The target is pyridoxal kinase from Enterococcus, an enzyme that phosphorylates vitamin B6. The site is a patch of loops and neighbouring helices, with a small contribution from a strand, and the binder is a 115-residue nanobody.

Target sequence: MERKKEGGRMKKKVLTIGGSDPFAGGGIQTDLKTFENHQQFGLSILTSIVTSNEGQFEIHSLTHELLDQQLLSLDEVILAAIKIGLLTELDHIKQVKGFLEAHPTIPVIFDPVLVMKESNTLRNHALIEGFMTDLAPLATVMTPNLDEAEQLAKQSITNKETLTKAAKKLSQLSGGAVVIKGGSRLAGPDAIDCLAIGEKVTYFQRAKQTNQFENGAGCAFSASLAAQLADEVPLEQAVRQAKEYVYQGLQTGIEVAPNFGSFWHRSSI

Starting nanobody: QLQLVESGGGLVQAGGSMRLSCAASRNIIRYEVGWHRQAPGKQRELVAKILGITTKYADSVKGRFTISRDNTKNTVYLQMNSLKVEDTAVYYCAARKVGIEPEYWGQGTQVTVSS

Backbone model:
Amino acid sequence: MERKKEGGRMKKKVLTIGGSDPFAGGGIQTDLKTFENHQQFGLSILTSIVTSNEGQFEIHSLTHELLDQQLLSLDEVILAAIKIGLLTELDHIKQVKGFLEAHPTIPVIFDPVLVMKESNTLRNHALIEGFMTDLAPLATVMTPNLDEAEQLAKQSITNKETLTKAAKKLSQLSGGAVVIKGGSRLAGPDAIDCLAIGEKVTYFQRAKQTNQFENGAGCAFSASLAAQLADEVPLEQAVRQAKEYVYQGLQTGIEVAPNFGSFWHRSSI
Amino acid sequence: QLQLVESGGGLVQAGGSMRLSCAASRNIIRYEVGWHRQAPGKQRELVAKILGITTKYADSVKGRFTISRDNTKNTVYLQMNSLKVEDTAVYYCAARKVGIEPEYWGQGTQVTVSS
């Protein structure tokens, strides 16, 4: 008896490399839920574990060896896209660089997460240098928020003009695309995001949101891009659809714990 | 921006061989790179392209031309064997980063095949 293969799209494997968040307010948990909602088979490699102690987040980085063991475990897996999230160690940056170089034919979405946003420490500077030297050139698209973009571009961003200048600069430095997620920090009624691909610029505007369900939205955005680029969706279209996905999730958030509201990954098909 | 510089063109007799080089201004590991050609009065056509280890060739050059890359030198090559007069054209290198739209082009190098 011949079994008939159901027609249509096969799920592709999409990898996220990043931190674990017990509240799923970000991290690989958000990424995997996003991949599932985009009909992709999500895989994960863990770089750190985030915990909360008396209202303060702590980041516990995995050892170099344990990261290598996870990377080696996926050695024979055929991937369609890779998302890079939280990296807090310089040697993790080097290890991820090598992994990306071994997967040269697929899109890479780099979310350049910086947890010490206003620090002038040597460590924060070294991470920024590692991001721009080792990972940005290997990225298809970088998805910094406004604060991260300021640090990576070494420029203040206070209005639409400076937002655009920073996006273009980062695109030129990386050789890829950049989406600066402006969020609610620029003046005016709209959240403005800026996509730069070299000198070409596209803006995405939507009314600012004022609800408590924001946790995970940034990670969901970049994860949505990864899931869509795995299916070869054109980048500008992927950005529009990712913003819509995030917007809908903000409308339907969930209170995970007292005073911790999170983005809800709708499971409707 | 990615800059591409072709070299290796010139005059060659039919039946001869020639190798073109395309040097890139940055790492091209994540780029699809191709050779195109434009004969006088003709439209530009794809000759060969490479992404990772995967290659594709125009039917008119299969078995005669070989595309290859050396990522340590940021360079892509086109080895052209058994050249014919109809291979006479300006040859252009073009590259596109995986997952995004913009394509970057070199200035071209002339290949002339004499009978």

All structures, and all verdicts on binding, are computed rather than measured. Residues are numbered sequentially along each chain, without an antibody numbering scheme.

At the start, the nanobody's CDR1 and CDR3 meet the target around Leu100 to Val108, Pro137 to Thr140 and Gln172 to Gly176, while CDR2 touches target Thr105. Each mutant makes one swap in the incumbent, the best nanobody so far, and is compared with it.

## Mutant 1: Ile100Leu

In silico, Ile100Leu should raise affinity for the target greatly. Isoleucine at this CDR3 position rests against target Gly176 alone, whereas leucine also reaches Thr140, Ala177 and Leu235. The side chains are equal in size, but leucine branches farther from the backbone, which probably puts its methyl groups where this surface can bury them. The mutant becomes the incumbent.

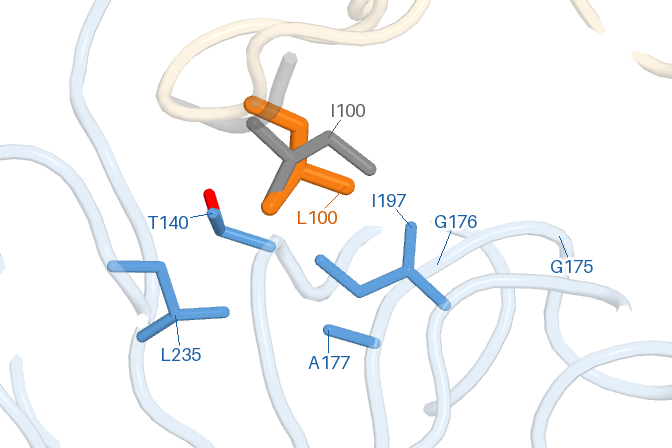
Ile100Leu, with the old side chain in gray, the new one in orange, and target residues including Thr140, Gly176, Ala177 and Leu235 in blue. The close-ups each come from a single predicted structure, whose polar contacts are dashed; the discussion ignores those that don't recur across predictions.

## Mutant 2: Leu100Tyr

Carrying Leu100Tyr, the modelled complex appears far less stable than the incumbent. Leucine fits against target Thr140, Gly176, Ala177 and Leu235, but the tyrosine mutant cannot be placed reliably. A rigid ring with a polar tip may be too large for that space. Leucine stays.

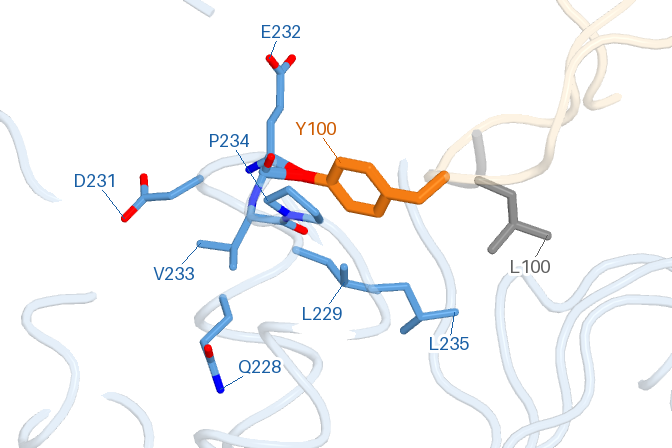
Leu100Tyr, shown with target residues including Leu229, Glu232, Pro234 and Leu235.

## Mutant 3: Arg30Tyr

With Arg30Tyr, predicted binding is sharply diminished. This CDR1 arginine hydrogen-bonds to the backbone of target Leu100, His103, Ile106 and Leu138, and lies against Pro104 and Leu138. Tyrosine yields no trustworthy arrangement, so its contacts are unknown. A bulky ring is plausibly a poor match for these backbone groups, and the swap is dropped.

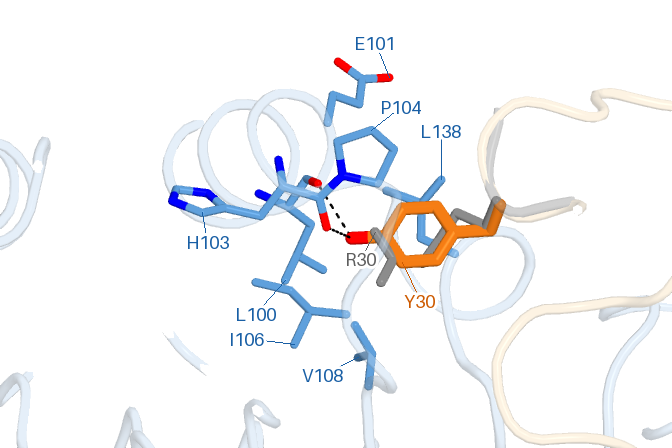
Arg30Tyr, with target residues including Leu100, His103, Ile106 and Leu138.

## Mutant 4: Tyr31Thr

Computed scoring places Tyr31Thr below the incumbent. The CDR1 tyrosine hydrogen-bonds to the backbone of target Gly175, while threonine, probably too short to span the gap, makes no lasting contact.

The rest of the loop adjusts. Binder Asn27 gains a bond to the backbone of target Pro137, binder Ile29 shifts from target Glu101 to Pro104, and binder Arg30 lets go of target Leu138. The new contacts evidently do not cover the losses, and Tyr31 is kept.

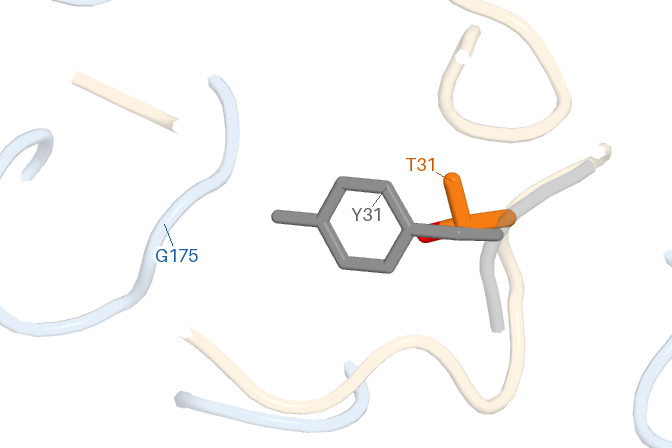
Tyr31Thr, shown with target Gly175.

## Mutant 5: Arg30Asn

In silico, Arg30Asn should raise affinity. Arginine's broad network, spanning target Leu100 to Ile106 as well as Leu138, gives way to hydrogen bonds with the backbone of target Pro137 and Leu138. Fewer contacts can serve better: a short, neutral amide may lose less freedom and shed its water more cheaply than a long, charged side chain. Asn30 joins Leu100 in the incumbent.

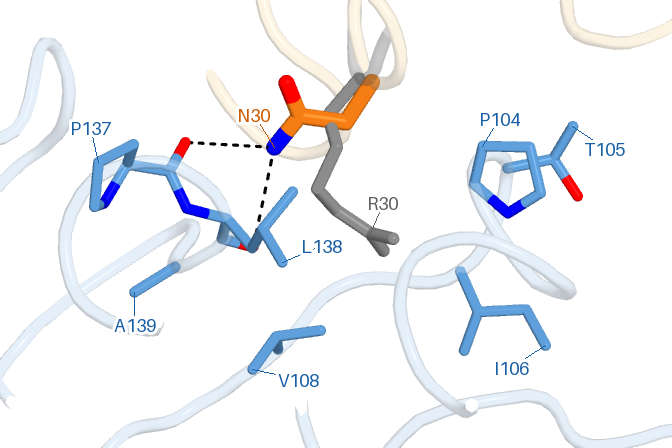
Arg30Asn, with target residues including Pro104, Ile106, Pro137 and Leu138.

## Mutant 6: Leu51Asp

With Leu51Asp in CDR2, the modelled complex appears more stable than the incumbent. Both side chains lean on target Thr105, so the contacts do not explain the gain. One possibility is that a carboxylate suits a partly wet spot beside threonine better than a hydrocarbon does. Asp51 is carried forward.

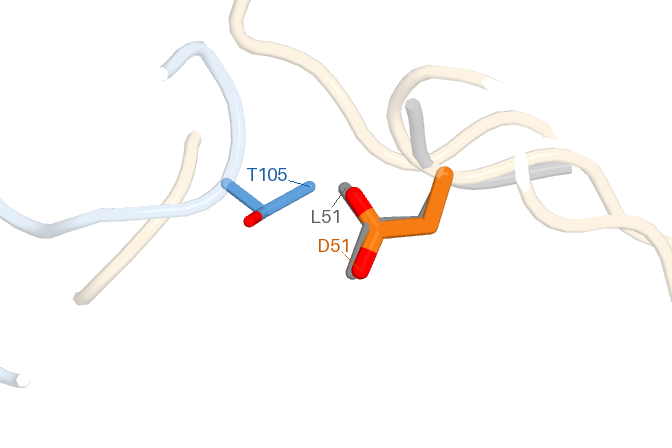
Leu51Asp, shown with target Thr105.

## Mutant 7: Leu100Trp

For Leu100Trp, expected binding is greatly diminished. In place of leucine's fit between target Thr140 and Leu235, no dependable binding geometry emerges. Together with the tyrosine result, this suggests room for a branched aliphatic side chain but not for a large aromatic one. The incumbent stands.

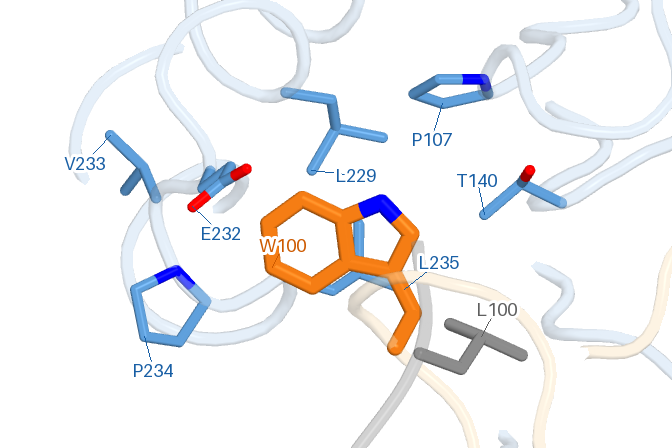
Leu100Trp laid onto the earlier design's pose, with target residues including Pro107, Thr140, Leu229 and Leu235.

## Mutant 8: Gly52Lys

Scoring of Gly52Lys against the target predicts a place far below the incumbent. The CDR2 glycine only grazes target Pro104 and Thr105. Lysine presses against both, but binder Asn30 loses its bond to the backbone of target Pro137. The added bulk may nudge CDR1 out of position, or the turn may need glycine's flexibility. Gly52 remains.

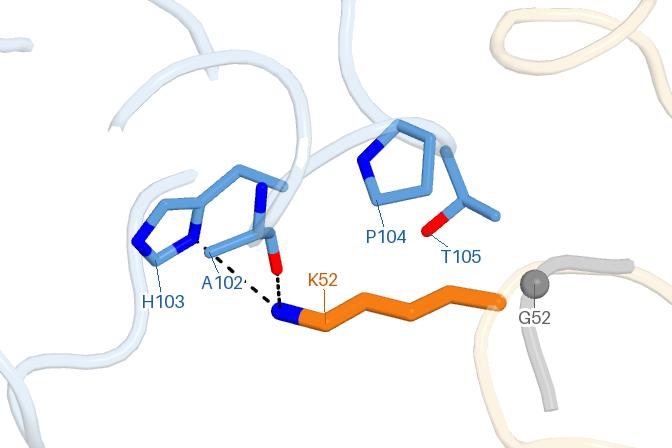
Gly52Lys, with target Ala102, His103, Pro104 and Thr105.

## Mutant 9: Lys97Met

In silico, Lys97Met should lower affinity steeply. This CDR3 lysine hydrogen-bonds to the backbone of target Pro137, Ala139 and Ser174 and runs along Gly175 and Gly176. Methionine keeps only the Gly176 contact, although binder Arg26 picks up a bond to the backbone of target Ser174. Methionine is similarly long and flexible but cannot donate hydrogen bonds, which points to lysine's ammonium group as the important feature. Lys97 is retained.

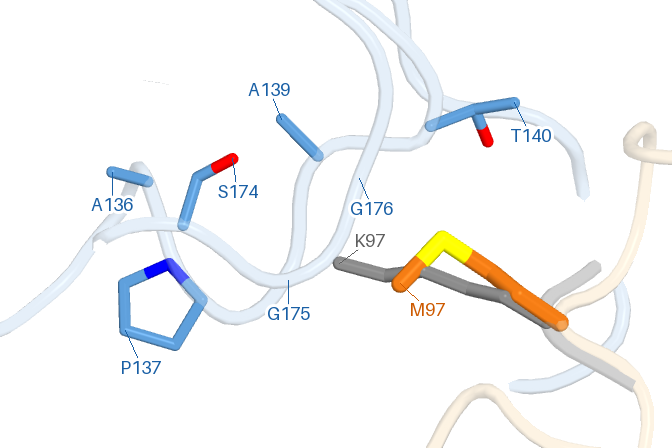
Lys97Met, with target residues including Pro137, Ala139, Ser174 and Gly176.

## Mutant 10: Asn30Arg

Carrying Asn30Arg, the computed complex appears less stable than the incumbent. The restored arginine bonds to the backbone of target Leu100, His103, Pro104, Ile106 and Leu138, and binder Arg26 gains a bond to target Ser174. Asparagine's link to target Pro137, however, is gone. The earlier preference thus holds with Asp51 in the binder, despite arginine's wider reach, and Asn30 stays.

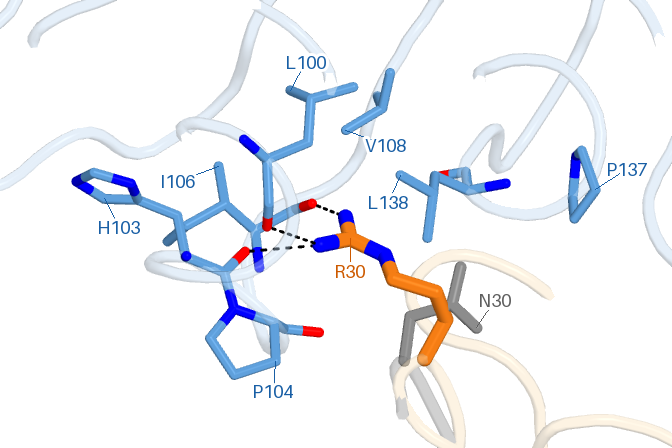
Asn30Arg, with target residues including Leu100, His103, Pro104, Ile106, Pro137 and Leu138.

## Mutant 11: Glu101Asp

With Glu101Asp in the binder's CDR3, predicted binding is preserved. Glutamate sits against target Pro234, which the shorter aspartate only brushes. The charge is unchanged, and the looser contact seems to cost little. With no clear gain, the incumbent keeps its glutamate.

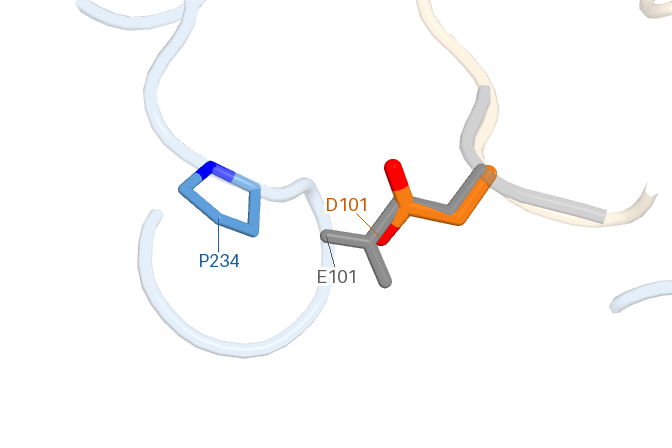
Glu101Asp, shown with target Pro234.

## Mutant 12: Lys97Phe

Computed scoring puts Lys97Phe far below the incumbent. The ring lies against target Ala139 and Thr140 but makes none of lysine's hydrogen bonds.

CDR1 is disturbed too: binder Arg26 and Tyr31 lose target Gly175, and binder Asn30 trades its bond to target Pro137 for one to Thr105. Binder Arg26 and Ile29 gain contacts with target Ser174 and Pro104, respectively. As with methionine, nonpolar packing seems unable to replace a charged donor among backbone carbonyls. The swap is set aside.

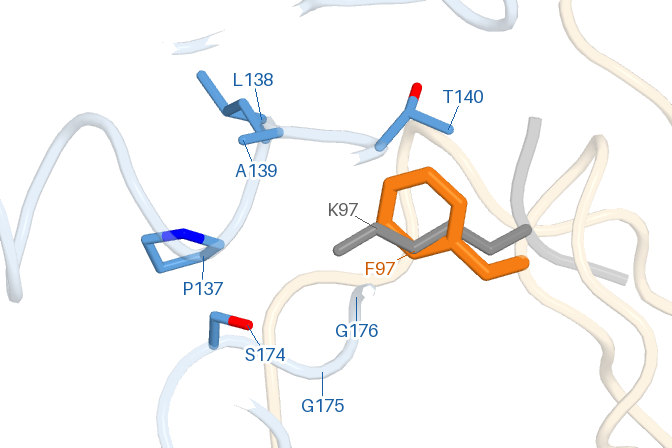
Lys97Phe, with target residues including Pro137, Ala139, Thr140 and Ser174.

## Mutant 13: Asn30Phe

In silico, Asn30Phe should lower affinity by a wide margin. Phenylalanine has no polar group to reproduce asparagine's bonds to target Pro137 and Leu138, and the mutant finds no convincing placement. Tyrosine fares similarly here, suggesting that aromatic rings suit this position poorly. The incumbent is unchanged.

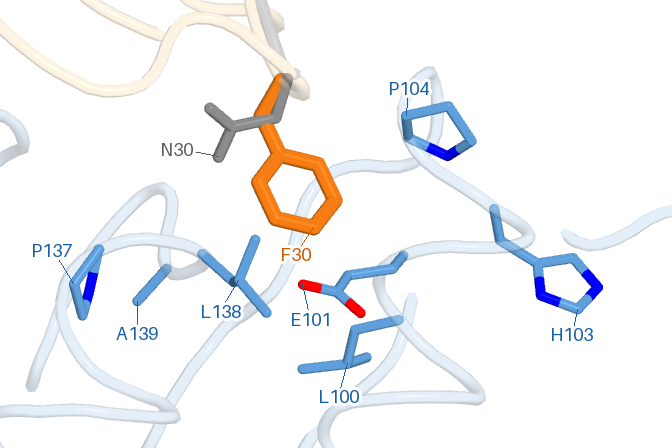
Asn30Phe laid onto the earlier design's pose, with target residues including Leu100, Pro104, Pro137 and Leu138.

## Mutant 14: Asn30Ser

With Asn30Ser, the modelled complex appears less stable than the incumbent. Serine keeps the hydrogen bond to the backbone of target Pro137 but misses Leu138. Being small and polar is apparently not enough, since asparagine's amide can bridge neighbouring carbonyls more readily than a hydroxyl can. Asn30 is kept.

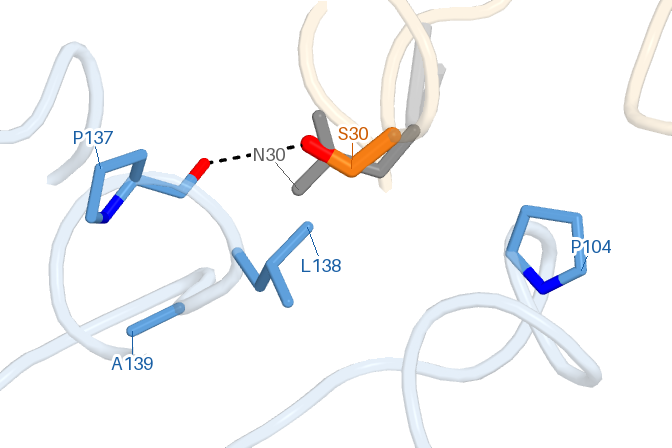
Asn30Ser, with target Pro104, Pro137, Leu138 and Ala139.

## Mutant 15: Tyr31Leu

For Tyr31Leu, predicted binding is severely diminished. The hydrogen bond to target Gly175 disappears, and leucine finds no consistent partner. Neither a short polar residue nor a hydrophobic one replaces tyrosine, so the position probably needs both the ring's reach and its hydroxyl. Tyr31 stays.

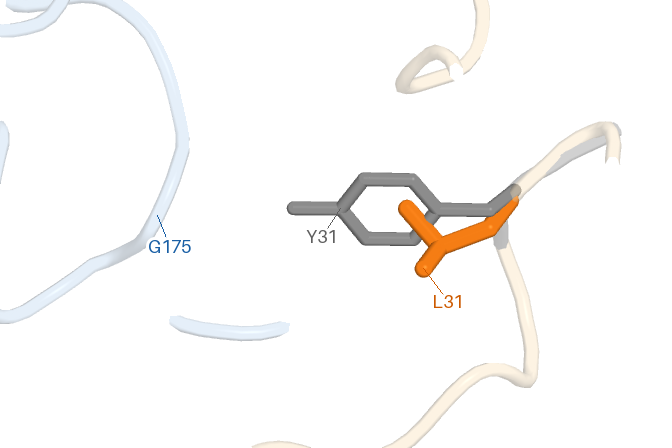
Tyr31Leu, shown with target Gly175.

## What the target wants

The best design carries Arg30Asn + Leu51Asp + Ile100Leu. It is predicted to bind far better than the starting nanobody, and its interface is modelled with confidence.

Final nanobody: QLQLVESGGGLVQAGGSMRLSCAASRNIINYEVGWHRQAPGKQRELVAKIDGITTKYADSVKGRFTISRDNTKNTVYLQMNSLKVEDTAVYYCAARKVGLEPEYWGQGTQVTVSS

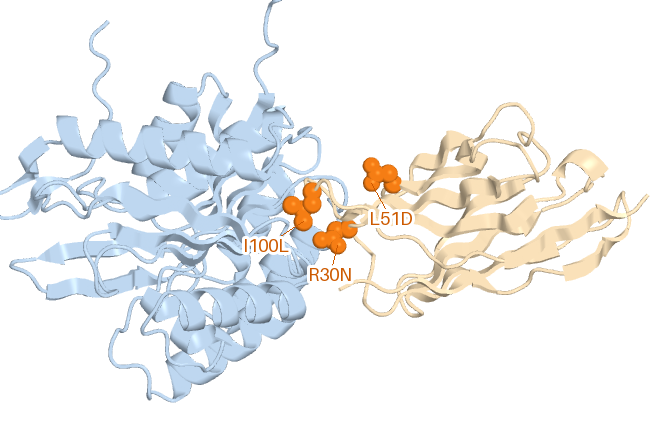
The whole final complex, with the target pale blue, the binder pale orange, and the side chains of Arg30Asn + Leu51Asp + Ile100Leu as orange spheres.

The predictions favor well-placed hydrogen-bond donors facing the target's exposed backbone. That means lysine at binder position 97 for target Pro137, Ala139 and Ser174, asparagine at 30 for target Pro137 and Leu138, and tyrosine at 31 for target Gly175.

Beside these, they favor leucine at binder position 100 for nonpolar packing, aspartate over leucine at 51, and glycine over lysine at 52, while position 101 accepts either acidic residue. Binder Val98 also lies against target Thr105, Ile106 and Pro107, though no swap tests its importance.

The predictions argue against aromatic rings at binder positions 30 and 100, nonpolar replacements at 97, and shorter side chains at 31. At this site, the shape and chemistry of a contact appear to be better guides than how many target residues a side chain touches.